# A nanobody against a cytosolic protein from Roseomonas

The target, a Roseomonas cytosolic protein or one domain of it: MSAVRCFLDLSTAHLSDEDRALLDACAGHDTGEVLCARTPYGWFVFASEERPEISDTLWGLFQAARGQGCEYLLFDRDAPMLEDFATFEWNA

The starting nanobody, numbered sequentially along its chain: EVQLVESGGGLVQPGRSLTLSCAASGFTSSFIFTGWYRQAPGKQRELVAAILGTRTDYADSVKGRFTISRDNAKNSIYLQMNSLRPEDTALYYCAALLRDKFETYWGQGTQVTVSS

The predicted pose of the binder on its target:
């Protein structure tokens, strides 16, 4: 029986321009601070247990995912926003 | 190893339909997304349709004409293409992102040509 593993599904609105640039720089690279991949409308990100060199906001999202038992974040433009976390951009 | 193999492409007249298939094998974890991309000569590869988690999404140019679906029993992803137009002519690629690999896997592509 396979273990069930989860991701926290949330809006890209929670990512600042700086966070997005970091994720773009790390996606698909062995040497990045953050293990992640690009998806059609966002990023799929490993929420590491130890803090990498990332923003306070992104780190808080990692901790929120881990607090819910999720090892991953799926940032997607069509996903819901989390009420307790900052947003930076609103796409019409 | 993970393999994606597309089939179902061909030469068809405008207004006709085709179904593309993508058979997936060699994986040990779930897909975060599966999708179809296309690339016309001299153009950048573009997303056509995707299944991301429980959501489906389509490029504006194909909405209402194309439908993506997945058959988990057969490990296959399908693209139903109706009302084909000459601008749909492209090499069509199946793509998938595995949860534990952080790498998008691509098939070799299947050619769709829509011409009179």
């Amino acid at each position: 029986m396979s273990a069930v593993r989860c991701f926290l599904d949330l809006s890209t609105a929670h990512l600042s321009d700086e966070d997005r640039a970091l994720l773009d720089a790390c996606a698909g690279h062995d040497t990045g601070e953050v293990l992640c991949a690009r998806t059609p409308y966002g990023w799929f990100v490993f929420a590491s247990e130890e803090r990498p060199e990332i923003s306070d906001t992104l780190w808080g999202l990692f901790q929120a995912a881990r607090g819910q038992g999720c090892e991953y974040l799926l940032f997607d433009r069509d996903a819901p926003m989390l009420e307790d976390f900052a947003t930076f951009e609103w796409n019409a | 190893e993970v393999q994606l193999v597309e089939s179902g492409g061909g030469l068809v007249q405008p207004g006709r339909s085709l179904t593309l298939s993508c058979a997936a094998s060699g994986f040990t974890s779930s897909f975060i997304f599966t999708g179809w991309y296309r690339q016309a000569p001299g153009k950048q590869r573009e997303l056509v349709a995707a299944i991301l988690g429980t959501r489906t999404d389509y490029a504006d140019s194909v909405k209402g004409r194309f439908t993506i679906s997945r058959d988990n029993a057969k490990n296959s992803i399908y693209l139903q293409m109706n009302s084909l137009r000459p601008e749909d002519t492209a090499l069509y690629y199946c793509a998938a992102l595995l949860r534990d690999k952080f790498e998008t896997y691509w098939g070799q592509g299947t050619q769709v040509t829509v011409s009179s």

All structures and binding outcomes here are computed predictions, not laboratory measurements.

## Contacts across the binding loops

What happens with lysine in place of both Leu52 and Arg55 in the nanobody's CDR2?

Leu52 rests against the target's Thr39, Leu74 and Asp76, while Arg55 forms salt bridges with target Asp9 and Asp76. Predicted affinity decreases sharply, and no reliable pose emerges, so the start remains the working design. Lysine may be too polar at 52 or lack arginine's hydrogen-bonding geometry at 55, but the effects cannot be separated.

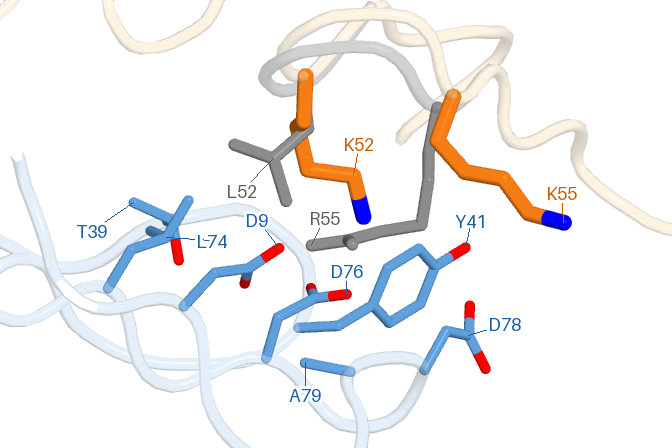
Lysine in place of Leu52 and Arg55, overlaid on the earlier pose near target Thr39, Leu74 and Asp76, with old side chains gray, new ones orange and target residues blue. Throughout, dashed lines are the polar contacts of just the one model drawn; the text follows the consensus of the predictions, so the two can differ.

What about methionine in place of Phe33 and glycine in place of Asp100?

Phe33, in CDR1, touches target Thr39 and Pro40. Asp100, in CDR3, pairs with target Arg5 and hydrogen-bonds to target Tyr72. The mutant scores far below the working design and cannot be placed confidently. Losing the ring, losing the polar contacts or loosening CDR3 could each contribute.

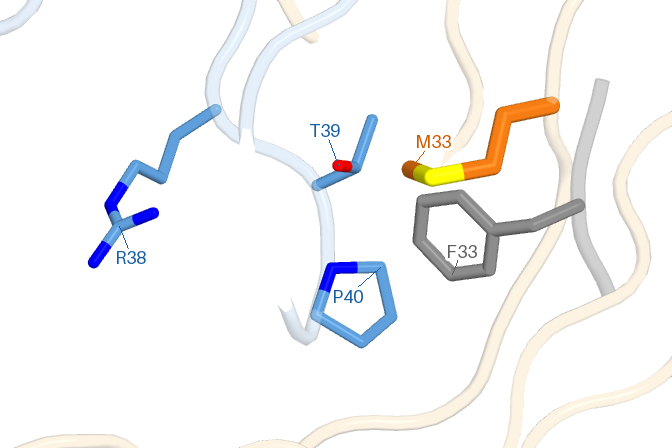
Methionine in place of Phe33, beside target Arg38, Thr39 and Pro40.

How does arginine in place of Ile32 fare?

This CDR1 isoleucine lies against the target's Phe7 and Phe44. Predicted binding is much weaker, with no dependable pose. A charged side chain probably cannot replace the water it sheds on this hydrophobic patch with suitable polar partners.

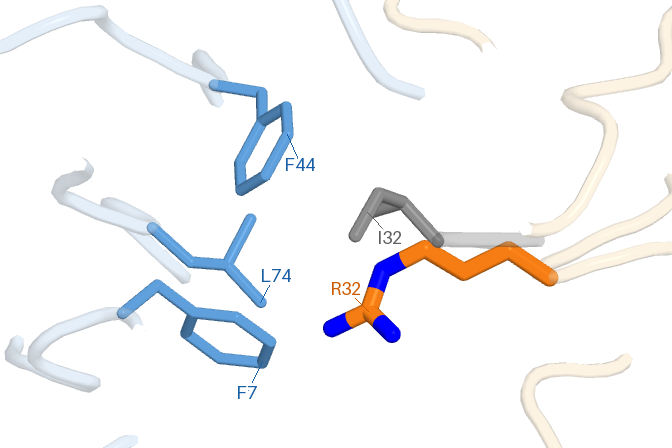
Arginine in place of Ile32, near target Phe7, Phe44 and Leu74.

What follows from leucine in place of Phe33 with isoleucine in place of Arg99?

Phe33 meets target Thr39 and Pro40, and CDR3's Arg99 touches target Phe44, Tyr72 and the like-charged Arg5. Predicted affinity is about unchanged, and neither mutation is kept. Ile99 still reaches the target's Phe44 and Tyr72, but Leu33 makes no lasting contact, and the nanobody loses its hydrogen bond to target Tyr41. Relief of charge repulsion may offset these losses.

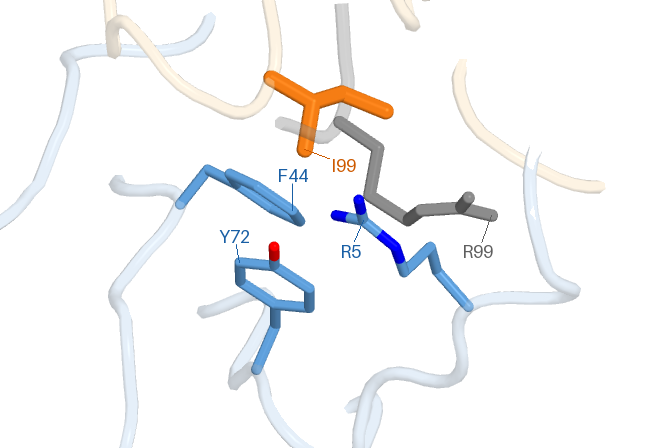
Isoleucine in place of Arg99, near target Arg5, Phe44 and Tyr72.

## CDR3 and the target's strands

What does leucine in place of Phe102 do?

The ring sits among target Leu35, Cys36, Ala37, Phe44, Phe46 and Tyr72. The predicted effect is strongly negative, and the pose becomes uncertain. Leucine is also hydrophobic, so this site likely needs the size or flat shape of the ring.

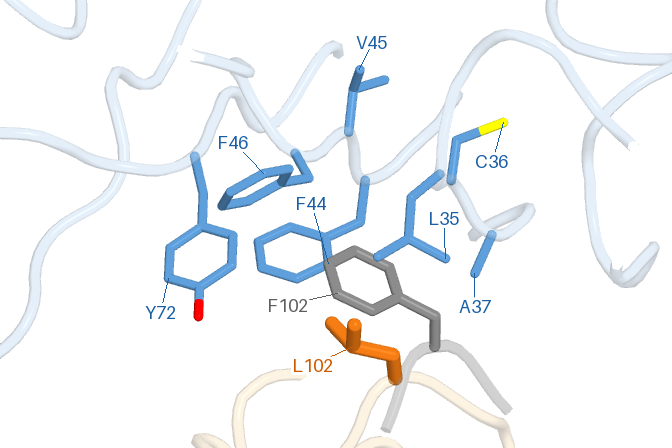
Leucine in place of Phe102, overlaid on the earlier pose among target Leu35, Ala37, Phe44 and Phe46.

And isoleucine in place of both Leu97 and Phe102?

Leu97 touches target Ala37 and Phe44, sharing them with Phe102. This mutant is predicted to bind far more weakly and finds no convincing position. Removing the ring may be enough to explain that, leaving the effect of Ile97 unknown.

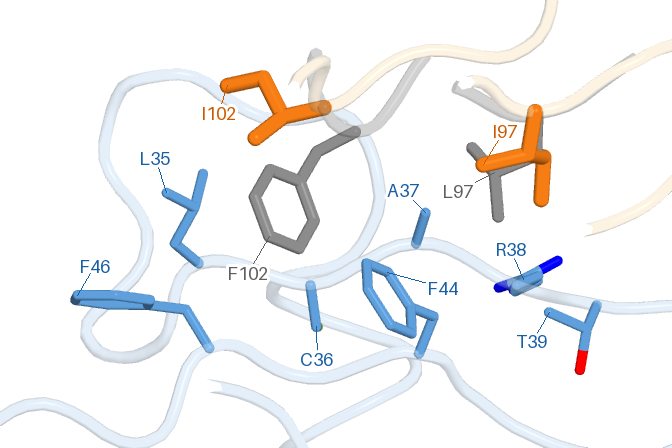
Isoleucine in place of Leu97 and Phe102, overlaid on the earlier pose near target Ala37, Phe44 and Phe46.

## CDR1, CDR2 and the target's loops

What comes of methionine in place of Phe31 and tyrosine in place of Asp57?

Phe31, in CDR1, has no consistent target contact. Asp57, in CDR2, hydrogen-bonds to target Tyr41 and pairs with target Arg77, but lies near the target's negative Asp78. Predicted affinity increases, and both mutations enter the working design.

Tyr57 leans on target Tyr41 and hydrogen-bonds to target Asp76 and Asp78. Met31 finds no steady partner, and nanobody Asp100 loses its salt bridge. Trading repulsion for hydrogen bonds could help, but neither mutation can be credited alone.

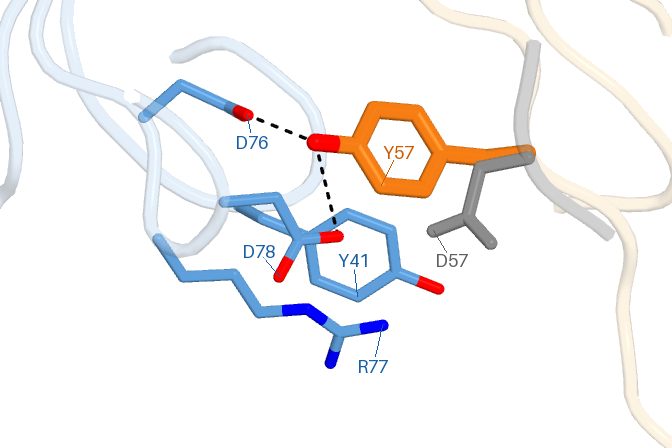
Tyrosine in place of Asp57, near target Tyr41, Asp76, Arg77 and Asp78.

What is the effect of isoleucine in place of Phe33?

Phe33 now rests on target Pro40. The mutant scores far below the working design, without a trustworthy pose. Isoleucine branches next to the backbone and may fit poorly where a ring lies against proline. Leucine, branching farther out, is tolerated here, although only tested alongside another mutation.

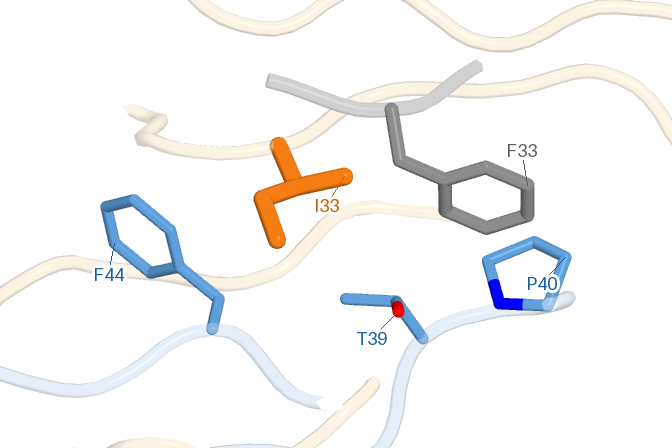
Isoleucine in place of Phe33, near target Thr39, Pro40 and Phe44.

## The middle of CDR3

How does the design respond to tyrosine in place of Arg99?

Arg99 touches target Phe44 and Tyr72 while holding its positive charge beside target Arg5. Predicted binding is stronger, and Tyr99 is carried forward. It contacts those same residues, adds target Phe7, and makes a backbone hydrogen bond to target Tyr72. A neutral ring probably suits this aromatic surface while removing the repulsion.

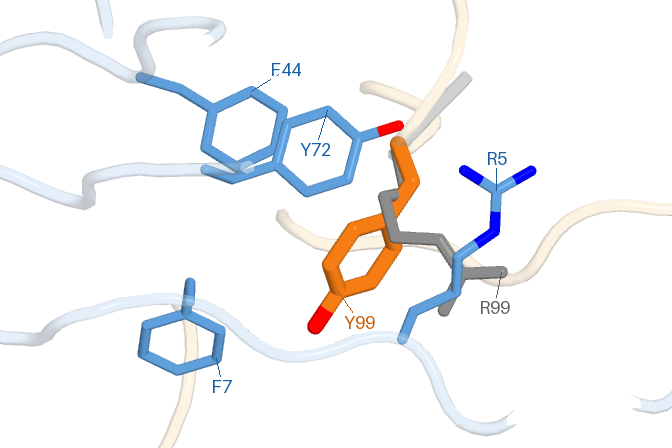
Tyrosine in place of Arg99, among target Arg5, Phe7, Phe44 and Tyr72.

What about serine in place of Lys101?

Lys101 has no persistent contact with the target. The predicted effect is roughly neutral, so lysine stays. Serine finds no partner either, suggesting that this side chain contributes little to the interface.

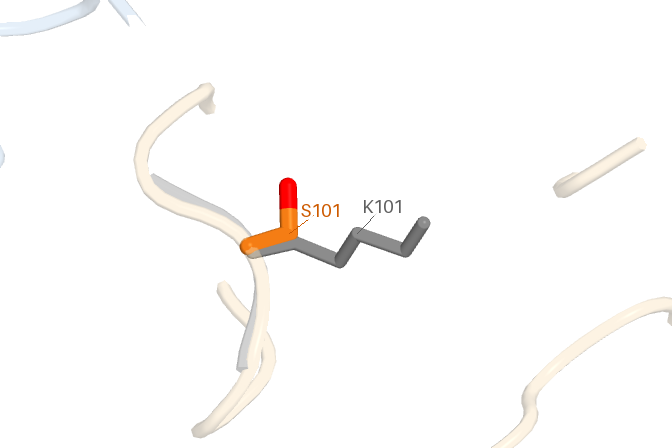
Serine in place of Lys101, with no target residue near enough to draw.

## CDR2 and CDR3 on the acidic and aromatic patches

What happens with aspartate in place of Tyr57, restoring the starting residue?

Tyr57 touches target Tyr41 and hydrogen-bonds to target Asp76 and Asp78. The mutant scores above the working design and replaces it. Asp57 regains its hydrogen bond to target Tyr41, which nanobody Ala50 and Leu52 now also touch. Nanobody Ile32 reaches target Leu74, while nanobody Arg55 loses its bridge to target Asp9.

Closer packing may outweigh the renewed repulsion from target Asp78. The earlier gain with Tyr57 may therefore come from Met31, or the preference at 57 may depend on the residue at 99. The contacts do not settle which.

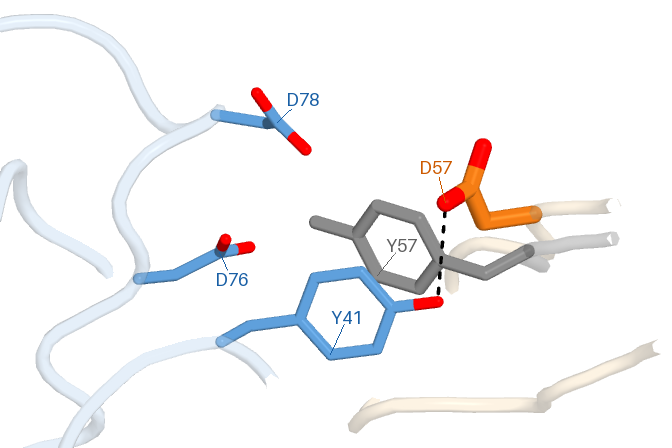
Aspartate in place of Tyr57, near target Tyr41, Asp76 and Asp78.

What results from asparagine in place of Tyr99 and isoleucine in place of Phe102?

Both rings contact target Phe44 and Tyr72, with Tyr99 extending to target Phe7 and Phe102 to target Phe46. Predicted affinity decreases steeply, leaving no credible pose. Lost aromatic packing is the likely cause, though the share due to Asn99 is unknown.

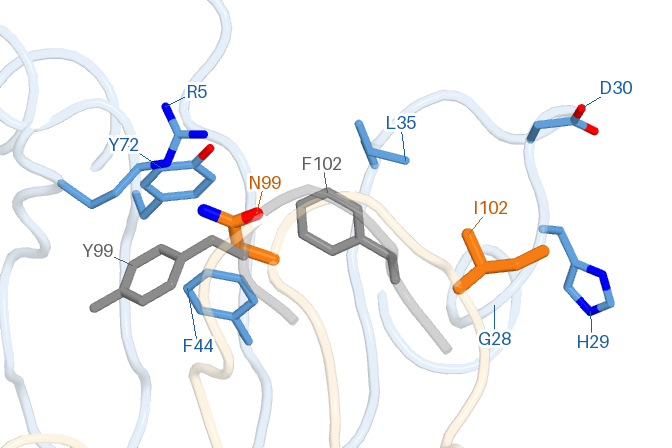
Asparagine in place of Tyr99 and isoleucine in place of Phe102, overlaid on the earlier pose near target Arg5, Leu35, Phe44 and Tyr72.

How does tyrosine in place of Arg55 compare?

Arg55 now forms salt bridges with target Asp76 and Asp78. The mutant is predicted to bind much more weakly, and its placement is unresolved. Tyrosine can donate a hydrogen bond, but presumably cannot replace a positive charge beside these carboxylates.

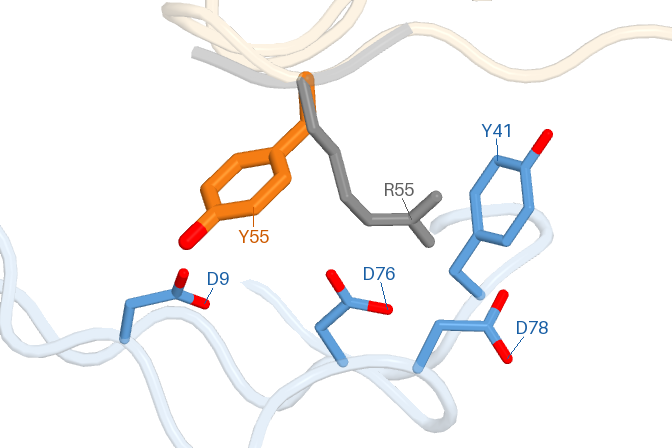
Tyrosine in place of Arg55, overlaid on the earlier pose near target Asp9, Asp76 and Asp78.

And leucine in place of Arg55?

The same bridges to target Asp76 and Asp78 are involved. Predicted binding is far weaker, with no reliable pose. Leucine offers acidic residues neither charge nor hydrogen bonds, supporting the inference that arginine's salt bridges matter.

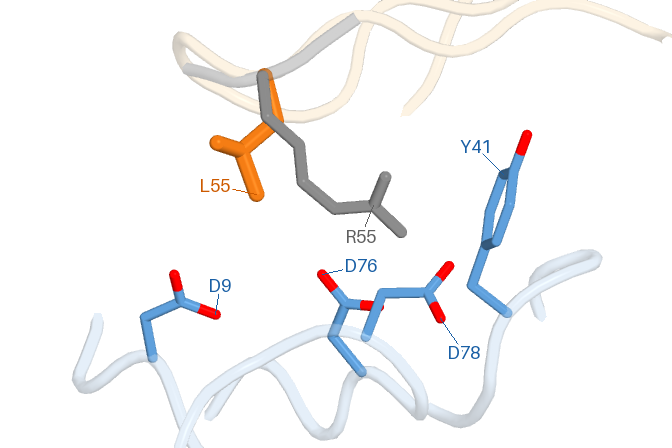
Leucine in place of Arg55, overlaid on the earlier pose near target Asp9, Asp76 and Asp78.

What do methionine in place of Leu97 and tryptophan in place of Tyr99 bring?

Leu97 meets target Ala37 and Phe44, and Tyr99 covers target Arg5, Phe7, Phe44 and Tyr72. The predicted effect is large and negative, and the complex cannot be modelled confidently. Tryptophan may be too bulky, or flexible methionine may fit less snugly than leucine.

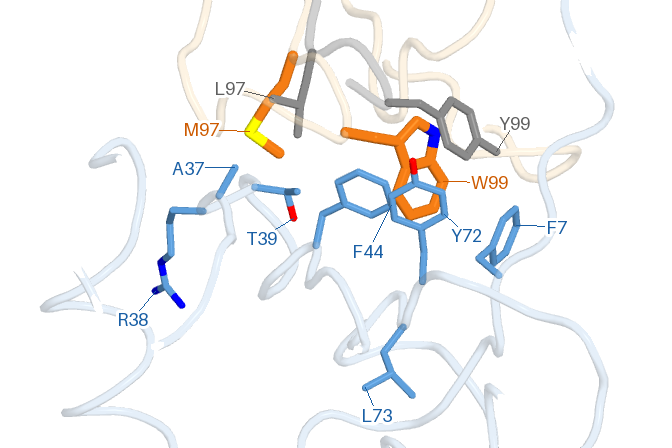
Methionine in place of Leu97 and tryptophan in place of Tyr99, overlaid on the earlier pose near target Phe7, Ala37, Phe44 and Tyr72.

What does phenylalanine in place of Tyr99 do?

Tyr99 lies against target Arg5, Phe7, Phe44 and Tyr72. The mutant scores about level with the working design, which keeps tyrosine. Phe99 makes the same contacts, so the ring appears to matter more than the hydroxyl.

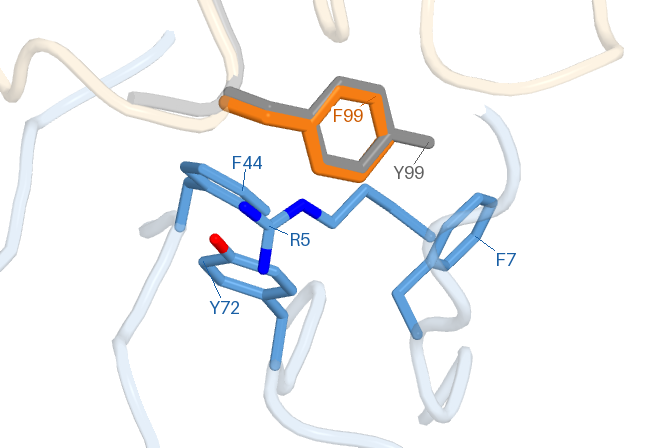
Phenylalanine in place of Tyr99, among target Arg5, Phe7, Phe44 and Tyr72.

## The interface as a whole

The best design overall: EVQLVESGGGLVQPGRSLTLSCAASGFTSSMIFTGWYRQAPGKQRELVAAILGTRTDYADSVKGRFTISRDNAKNSIYLQMNSLRPEDTALYYCAALLYDKFETYWGQGTQVTVSS

It carries methionine in place of Phe31 and tyrosine in place of Arg99. It is predicted to bind far more tightly than the start, with a confidently modelled interface.

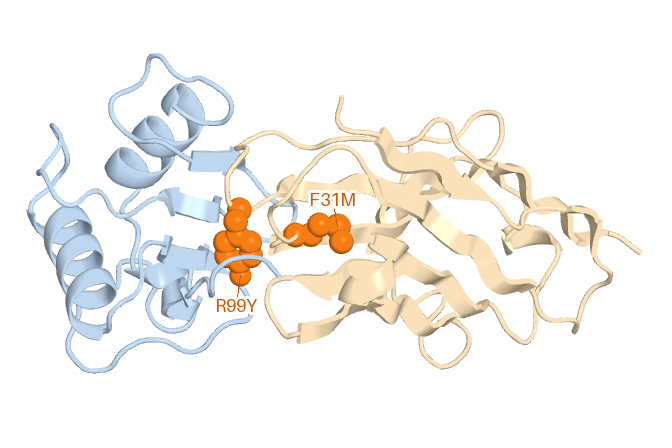
The final complex, with the target pale blue, the nanobody pale orange and side chains that differ from the start as orange spheres.

The predictions favor a binder that covers the target's strands around Phe44 with hydrophobic side chains: phenylalanine at 102, tyrosine or phenylalanine at 99, isoleucine at 32 and leucine at 97, though 97 is never varied alone. Toward the target's loops, they favor phenylalanine at 33 against target Pro40 and arginine at 55 facing target Asp76 and Asp78. Nanobody Leu47, Ala50 and Leu52 gather around target Tyr41, with aspartate at 57 preferred over tyrosine in the final setting.

The predictions argue against arginine at 32 or 99, isoleucine at 33, an uncharged residue at 55 and a smaller aliphatic side chain at 102. Tryptophan at 99, lysine at 52 and glycine at 100 are also suspect, though each appears only in a double mutant.